The binder covers a mostly helical surface of a DUF6455 domain-containing protein from Alphaproteobacteria. Greasy side chains cluster near the target's N-terminus, and the rest of the site mixes nonpolar, polar and charged residues.

Target sequence: MSFLDYLISVDARTALMGRMMQKLGVDRQLKTIPDHEAVTSRAVDRCRSCGHQDECAVWLDENEQPNDPPDYCRNRDLIARLQHAAGLR

The starting design, a 92-residue minibinder: LREVIDRVLRAFREIKRELPGAADAVDRVILLLRIVRDKASSDREKLEGVRVVISSAERYRDRTSSPEEREAYERILSELRFLRREVERALQ

The predicted pose of the binder on its target:
């Protein structure tokens, strides 16, 4: 994968992941982690490996205040841990 | 060029402090620019990467309904356009 393909992919998936984290109430909790930049980078890489970006975008548009990510989301475990740390679960 | 990118990243962190309602917007651009700094293998790739980050910030600016986010993106774009000129100068 070329450098530009990588950067463009990160841009697109960061937008989707940011929307997902925000809707699930964990965007602030993610930033409290001392290594949050590394954690975020790994989460984006998991999202880049996901083949469901169009389904994810539609799901985000259709769900205003979800409690759980869609079943295909490869960041489900991270989100659950962040929700627990934030007292949401 | 690394030093110029680091100065621009510091300017972005100031924007985040001054416009806390736009923190997510600013963090998104910080992530992209850090990738350019750390992963671009040449000054040509840095230029191409900065152009991508500019296009991304313009799209987010045009899509946001938040005046605070719009202000943050305008300030981010000003810094990115300065960076683009510095990279262009280094390639001459």

Every structure and change in binding here is computed, not measured. Each step alters the incumbent, the best design so far, and substitutions always refer to the binder.

## Step 1: D24L

The binder's Asp24, in helix 2, forms a salt bridge with target Lys31 but sits near the negative charge of target Asp27. Is D24L worth pursuing for binding?

Result: Yes, it is predicted to bind better and becomes the incumbent. Leu24 rests against target Asp27, Leu30 and Lys31. Relieving repulsion and adding nonpolar contact probably outweigh the lost charge pairing with Lys31.

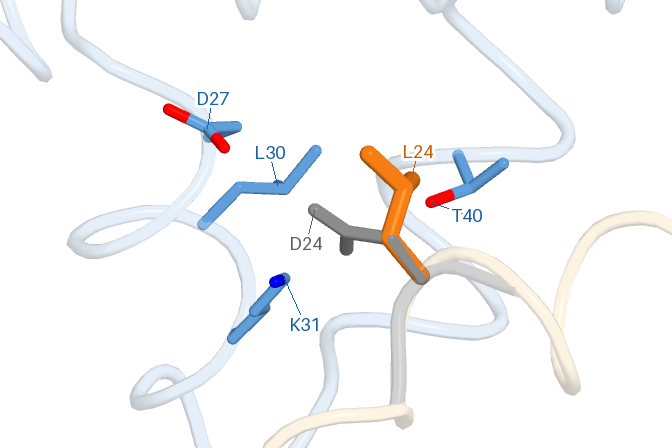
D24L, with the old side chain (gray) overlaid on the new (orange) and target Asp27, Leu30 and Lys31 in blue. The close-ups each come from a single predicted structure, whose polar contacts are dashed; the description keeps to bonds found in a majority of the models.

## Step 2: Y60R

In helix 3, binder Tyr60 hydrogen-bonds to the side chain and backbone of target Asp11. What does Y60R do to affinity?

Result: It raises predicted affinity and is carried forward. Arg60 keeps the backbone hydrogen bond and forms a salt bridge with Asp11, which apparently prefers a positive partner to a neutral hydroxyl.

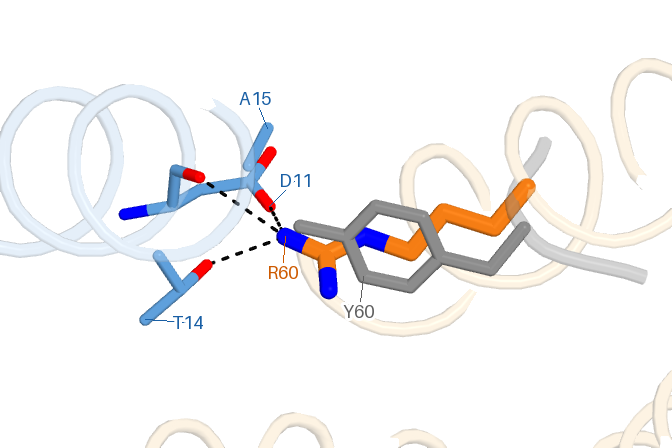
Y60R beside target Asp11, Thr14 and Ala15.

## Step 3: A40I and E48D

The binder's loop residue Ala40 touches target Phe3, while its Glu48, in helix 3, touches target Leu4. Do A40I and E48D together weaken the interaction?

Result: Yes, the predicted interaction is far weaker. The variant cannot be placed reliably on the target, so its contacts are unknown, and neither substitution can be blamed alone.

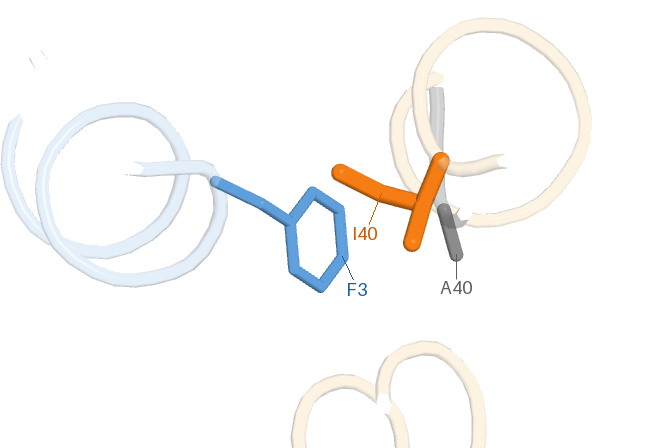
A40I overlaid on the earlier pose, beside target Phe3.

## Step 4: S41E

Ser41, in a binder loop, has no lasting contact with the target. How does predicted affinity change with S41E?

Result: It falls. Glu41 finds no steady partner either, so the contacts do not explain the loss.

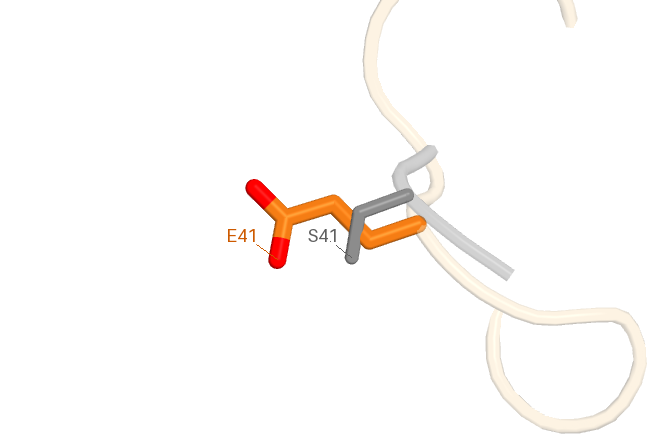
S41E, with no target residue near enough to draw.

## Step 5: V36A

Binder Val36, in helix 2, nestles against target Phe3 and Leu7. Is V36A worth pursuing?

Result: No, it is predicted to bind worse. Ala36 only grazes Phe3 and no longer reaches Leu7, probably leaving this greasy patch underfilled.

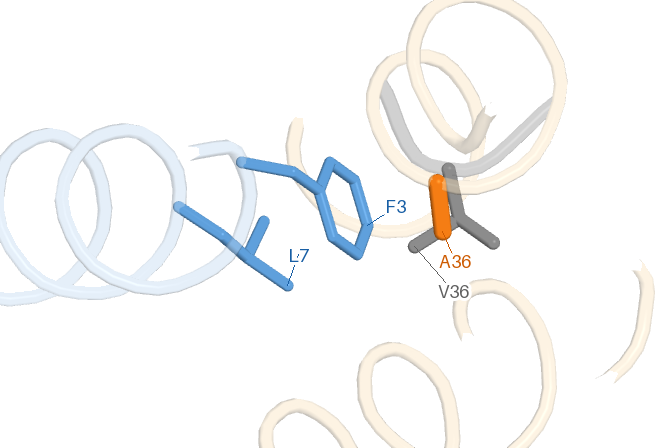
V36A beside target Phe3 and Leu7.

## Step 6: D27L

The binder's own Asp27, in helix 2, hydrogen-bonds to target His36 and lies against the similarly charged target Glu37. What does D27L do to affinity?

Result: Nothing meaningful; predicted affinity holds steady and the incumbent stays. Leu27 touches both residues, and losing the repulsion may offset losing the hydrogen bond.

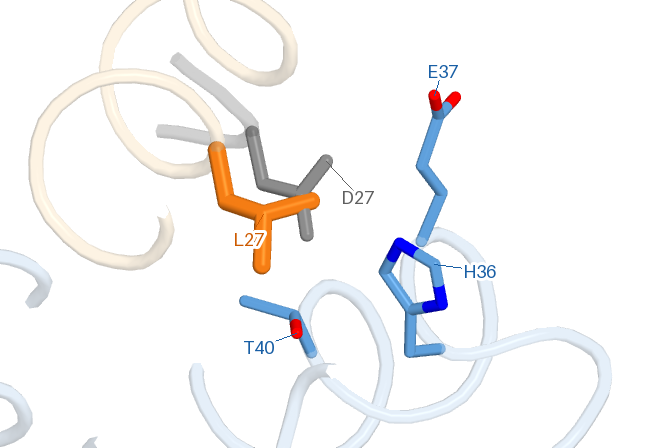
D27L beside target His36, Glu37 and Thr40.

## Step 7: R34Y

In the incumbent, Arg34 of helix 2 just brushes target Glu37. Does R34Y weaken the interaction?

Result: Yes, the modelled interaction weakens. Tyr34 makes equally slight contact. Arginine forms a salt bridge with Glu37 in the starting design, so lost charge attraction is a plausible cause.

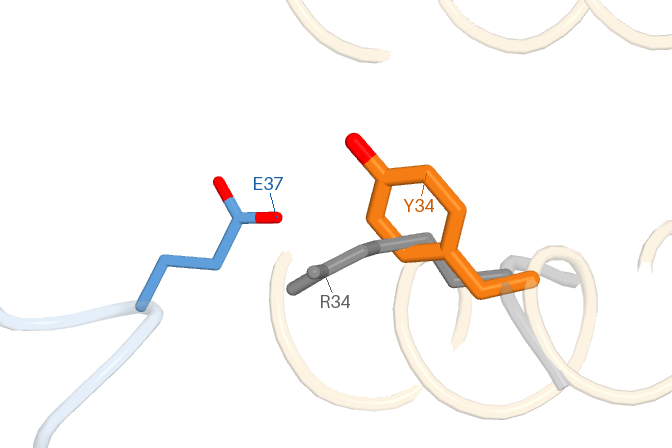
R34Y near target Glu37.

## Step 8: I35Y

Binder Ile35, in helix 2, sits against target Tyr6, Leu7 and Val10. How does predicted affinity respond to I35Y?

Result: It drops. Tyr35 keeps Tyr6 and Val10 and hydrogen-bonds to target Asp45, but loses Leu7. The new polar bond seems a poor trade for a snug hydrophobic fit.

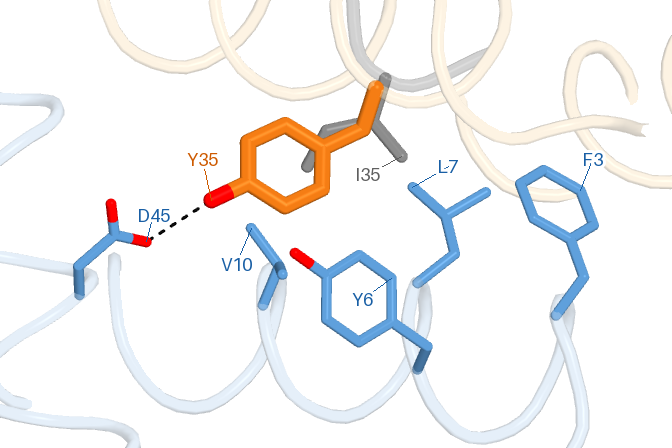
I35Y among target Tyr6, Leu7, Val10 and Asp45.

## Step 9: A23Y and E45V

Binder Ala23, in helix 2, skims target Lys31 and His36, and binder Glu45, in helix 3, leans on target Phe3. Is A23Y with E45V worth pursuing?

Result: No, the pair is predicted to bind worse. Tyr23 engages Lys31 and hydrogen-bonds to His36, and Val45 still meets Phe3, but binder Leu24 loses Lys31. The contacts do not reveal which substitution is responsible.

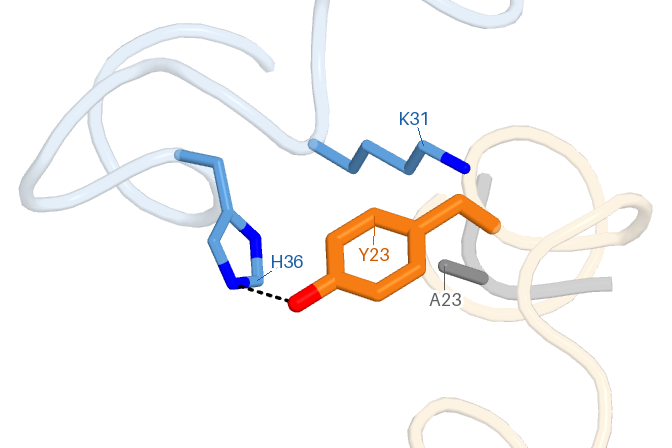
A23Y beside target Lys31 and His36.

## Step 10: V53K

Binder Val53, in helix 3, hardly reaches target Leu7. What does V53K do to affinity?

Result: It lowers predicted affinity sharply. Lys53 has no stable target partner, and distant contacts around binder Leu24 shift. A long, charged side chain here may disturb how the binder's own helices fit together.

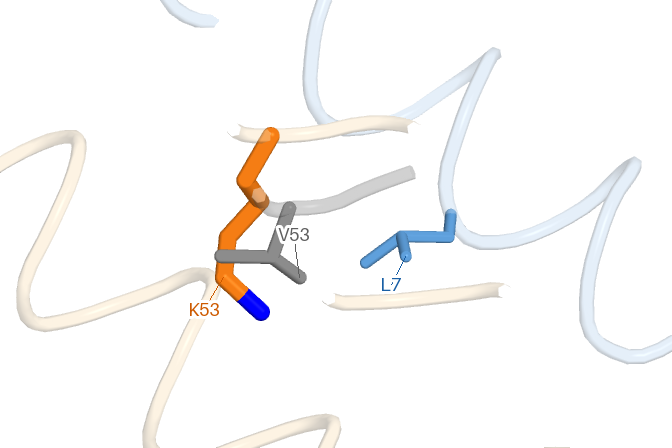
V53K near target Leu7.

## Step 11: G49F

Binder Gly49, in helix 3, lies just within reach of target Phe3, Leu4 and Leu7. Does G49F weaken the interaction?

Result: Yes, the predicted loss is large. Phe49 presses against these residues, but binder Val36 loses its hold on Phe3 and Leu7. The ring probably acts as a wedge where glycine lets the helices approach closely.

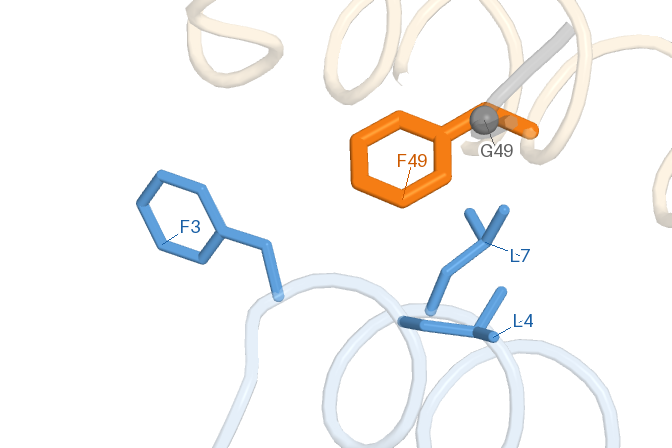
G49F among target Phe3, Leu4 and Leu7.

## Step 12: R59Y

Binder Arg59, in helix 3, forms a salt bridge with target Asp11. What happens to predicted affinity with R59Y?

Result: It falls. Tyr59 makes no persistent target contact, suggesting that the bridge matters even with binder Arg60 next door.

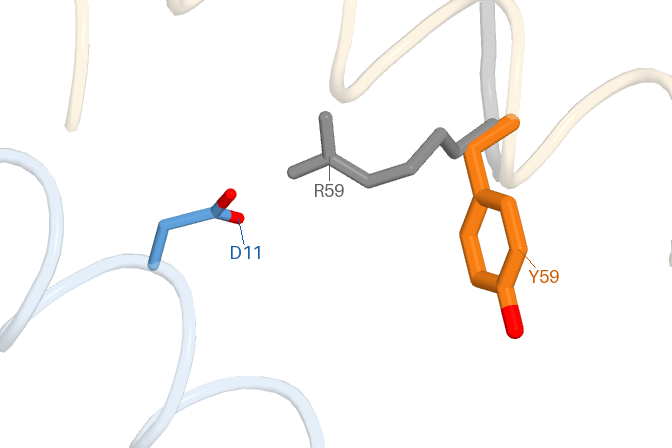
R59Y near target Asp11.

## Step 13: L24V

The incumbent's Leu24 contacts target Asp27, Leu30 and Lys31. Is L24V worth pursuing?

Result: No, it is expected to bind worse. Val24 retains Leu30 and Lys31 but falls short of target Asp27, so leucine's reach seems to count alongside its lack of charge.

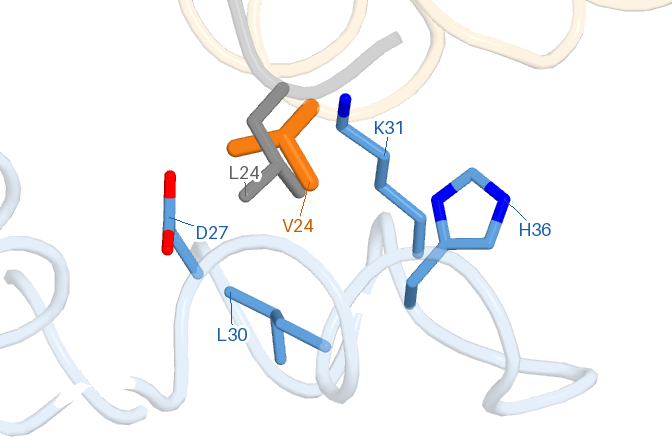
L24V beside target Asp27, Leu30 and Lys31.

## Step 14: L32A

Binder Leu32, in helix 2, fits against target Leu7, Val10 and Asp11. What does L32A do to affinity?

Result: It greatly lowers computed affinity. Ala32 keeps only a glancing contact with Leu7, likely leaving a hollow in the middle of the interface.

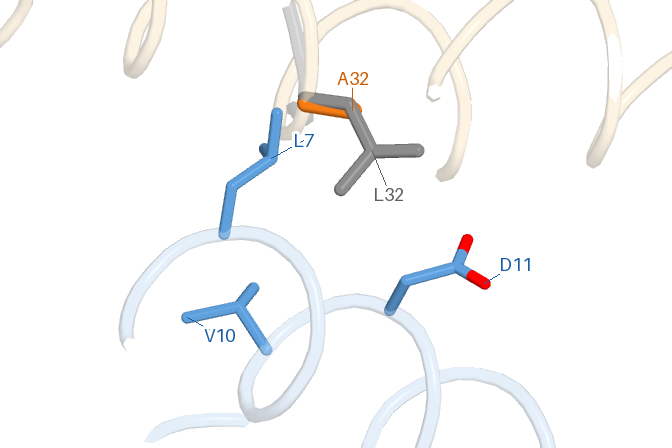
L32A beside target Leu7, Val10 and Asp11.

## Step 15: D27E

Binder Asp27 hydrogen-bonds to target His36, close to the negative target Glu37. Does D27E weaken the interaction?

Result: Yes, predicted binding weakens. Glu27 keeps the hydrogen bond and now also lies against His36, but the repulsion remains. The longer acid may be harder to accommodate beside Glu37.

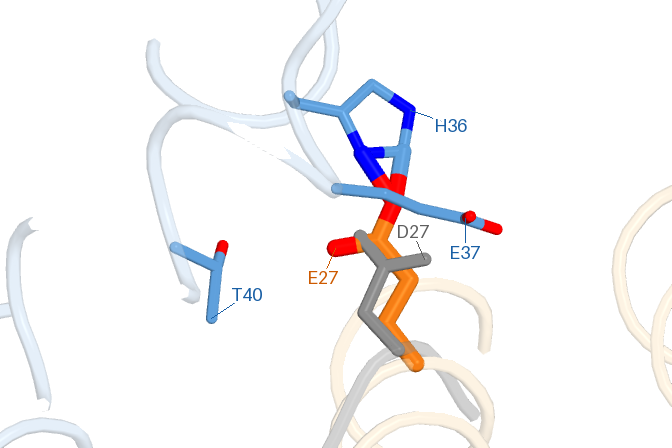
D27E beside target His36, Glu37 and Thr40.

## Step 16: A40L

Ala40, in the binder's loop, rests on target Phe3. How does predicted affinity change with A40L?

Result: It declines. Leu40 still meets Phe3, but binder Val36 and Glu45 lose that contact. Extra bulk may crowd them out, which would also fit the paired step containing A40I.

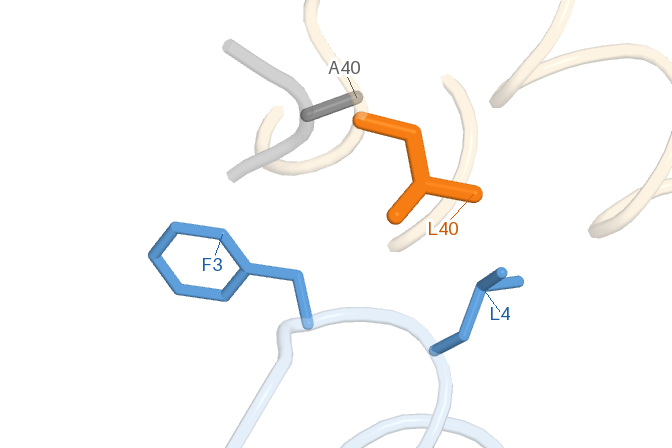
A40L beside target Phe3 and Leu4.

## Step 17: R28F

Binder Arg28, in helix 2, lies against target Thr14. Is R28F worth pursuing?

Result: Yes, it is predicted to bind better and becomes the incumbent. Phe28 keeps Thr14 and adds target Met17, Gly18 and Thr40, although binder Leu24 loses target Leu30 and Lys31. The ring appears to fill an uncharged recess between target helices.

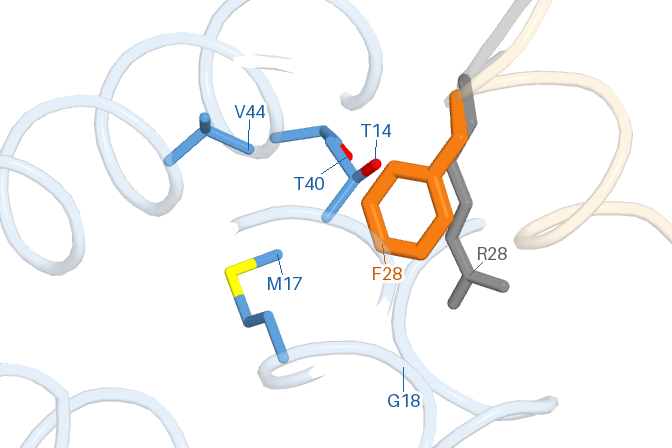
R28F among target Thr14, Met17, Gly18, Thr40 and Val44.

## Step 18: V52L

Binder Val52, in helix 3, touches target Leu7. What does V52L do to affinity?

Result: Predicted affinity is essentially unchanged, so valine stays. Leu52 also reaches target Ile8 and Asp11. There seems to be room for the larger side chain, but little reward for filling it.

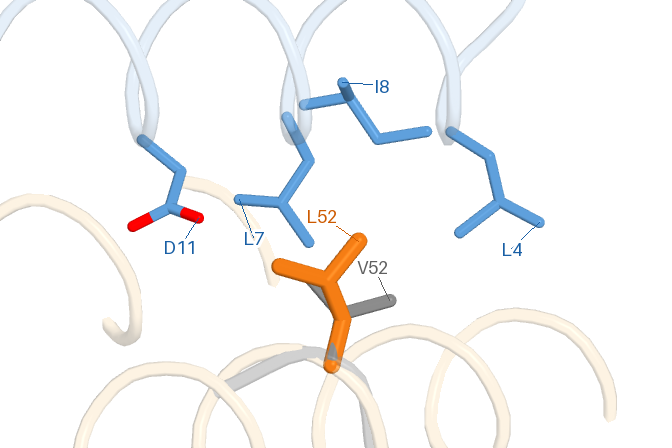
V52L beside target Leu7, Ile8 and Asp11.

## Step 19: K16A and R63A

Binder Lys16, in helix 1, hydrogen-bonds to target His36 and forms a salt bridge with target Glu37. Binder Arg63, in helix 3, sits near another positive charge, target Arg19. Do K16A and R63A together weaken the interaction?

Result: No, the predicted interaction tightens, and both are kept. Ala16 only brushes His36 and Ala63 has no steady partner, while binder Asp27 settles against His36 and Glu37 and hydrogen-bonds to target Thr40. That settling and the relief of repulsion may both help, but neither substitution is tested alone.

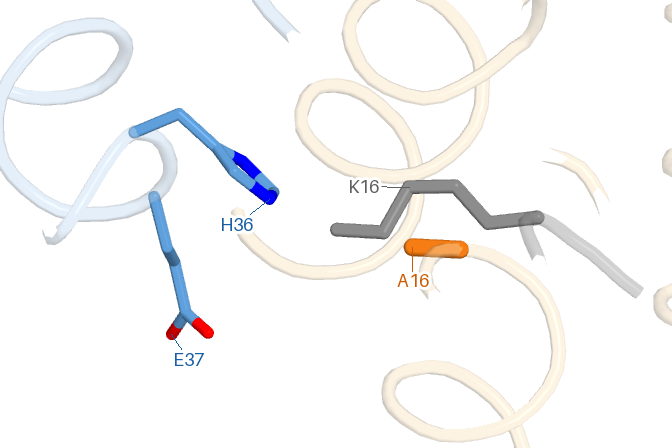
K16A near target His36 and Glu37.

## What this target wants

The best design carries K16A, D24L, R28F, Y60R and R63A. It is predicted to bind far better than the start, with a confidently modelled interface.

Final sequence: LREVIDRVLRAFREIARELPGAALAVDFVILLLRIVRDKASSDREKLEGVRVVISSAERRRDATSSPEEREAYERILSELRFLRREVERALQ

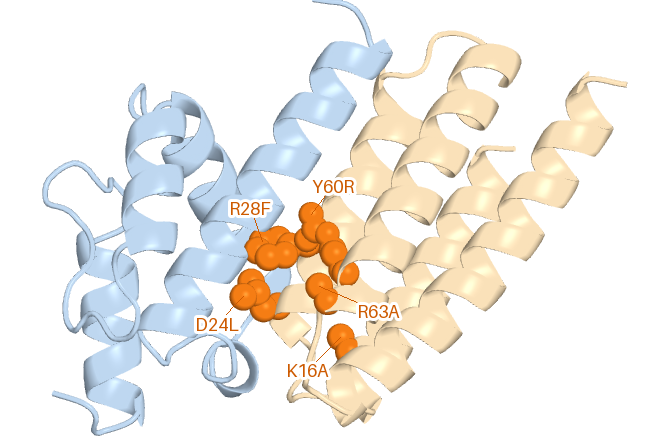
The final complex, with the target pale blue, the binder pale orange and the substituted side chains as orange spheres.

The predictions favor a closely fitted hydrophobic center, with binder Leu32, Ile35 and Val36 covering the patch around target Phe3, Leu7 and Val10. Trimming binder position 32 or 36 to alanine is costly, as is tyrosine at 35. Nearby, binder Gly49 and Ala40 do best left small, and Val53 fares far better than lysine.

Farther along, the predictions favor an aromatic ring at binder position 28, facing target Thr14 and Met17, and leucine over aspartate or valine at binder position 24.

They also favor complementary charge: binder Arg59 and Arg60 around target Asp11, and binder Arg34 near target Glu37. Like charges facing target Asp27 and, less certainly, target Arg19 look best avoided. So does bulk that gains contacts of its own while displacing well-fitted neighbors.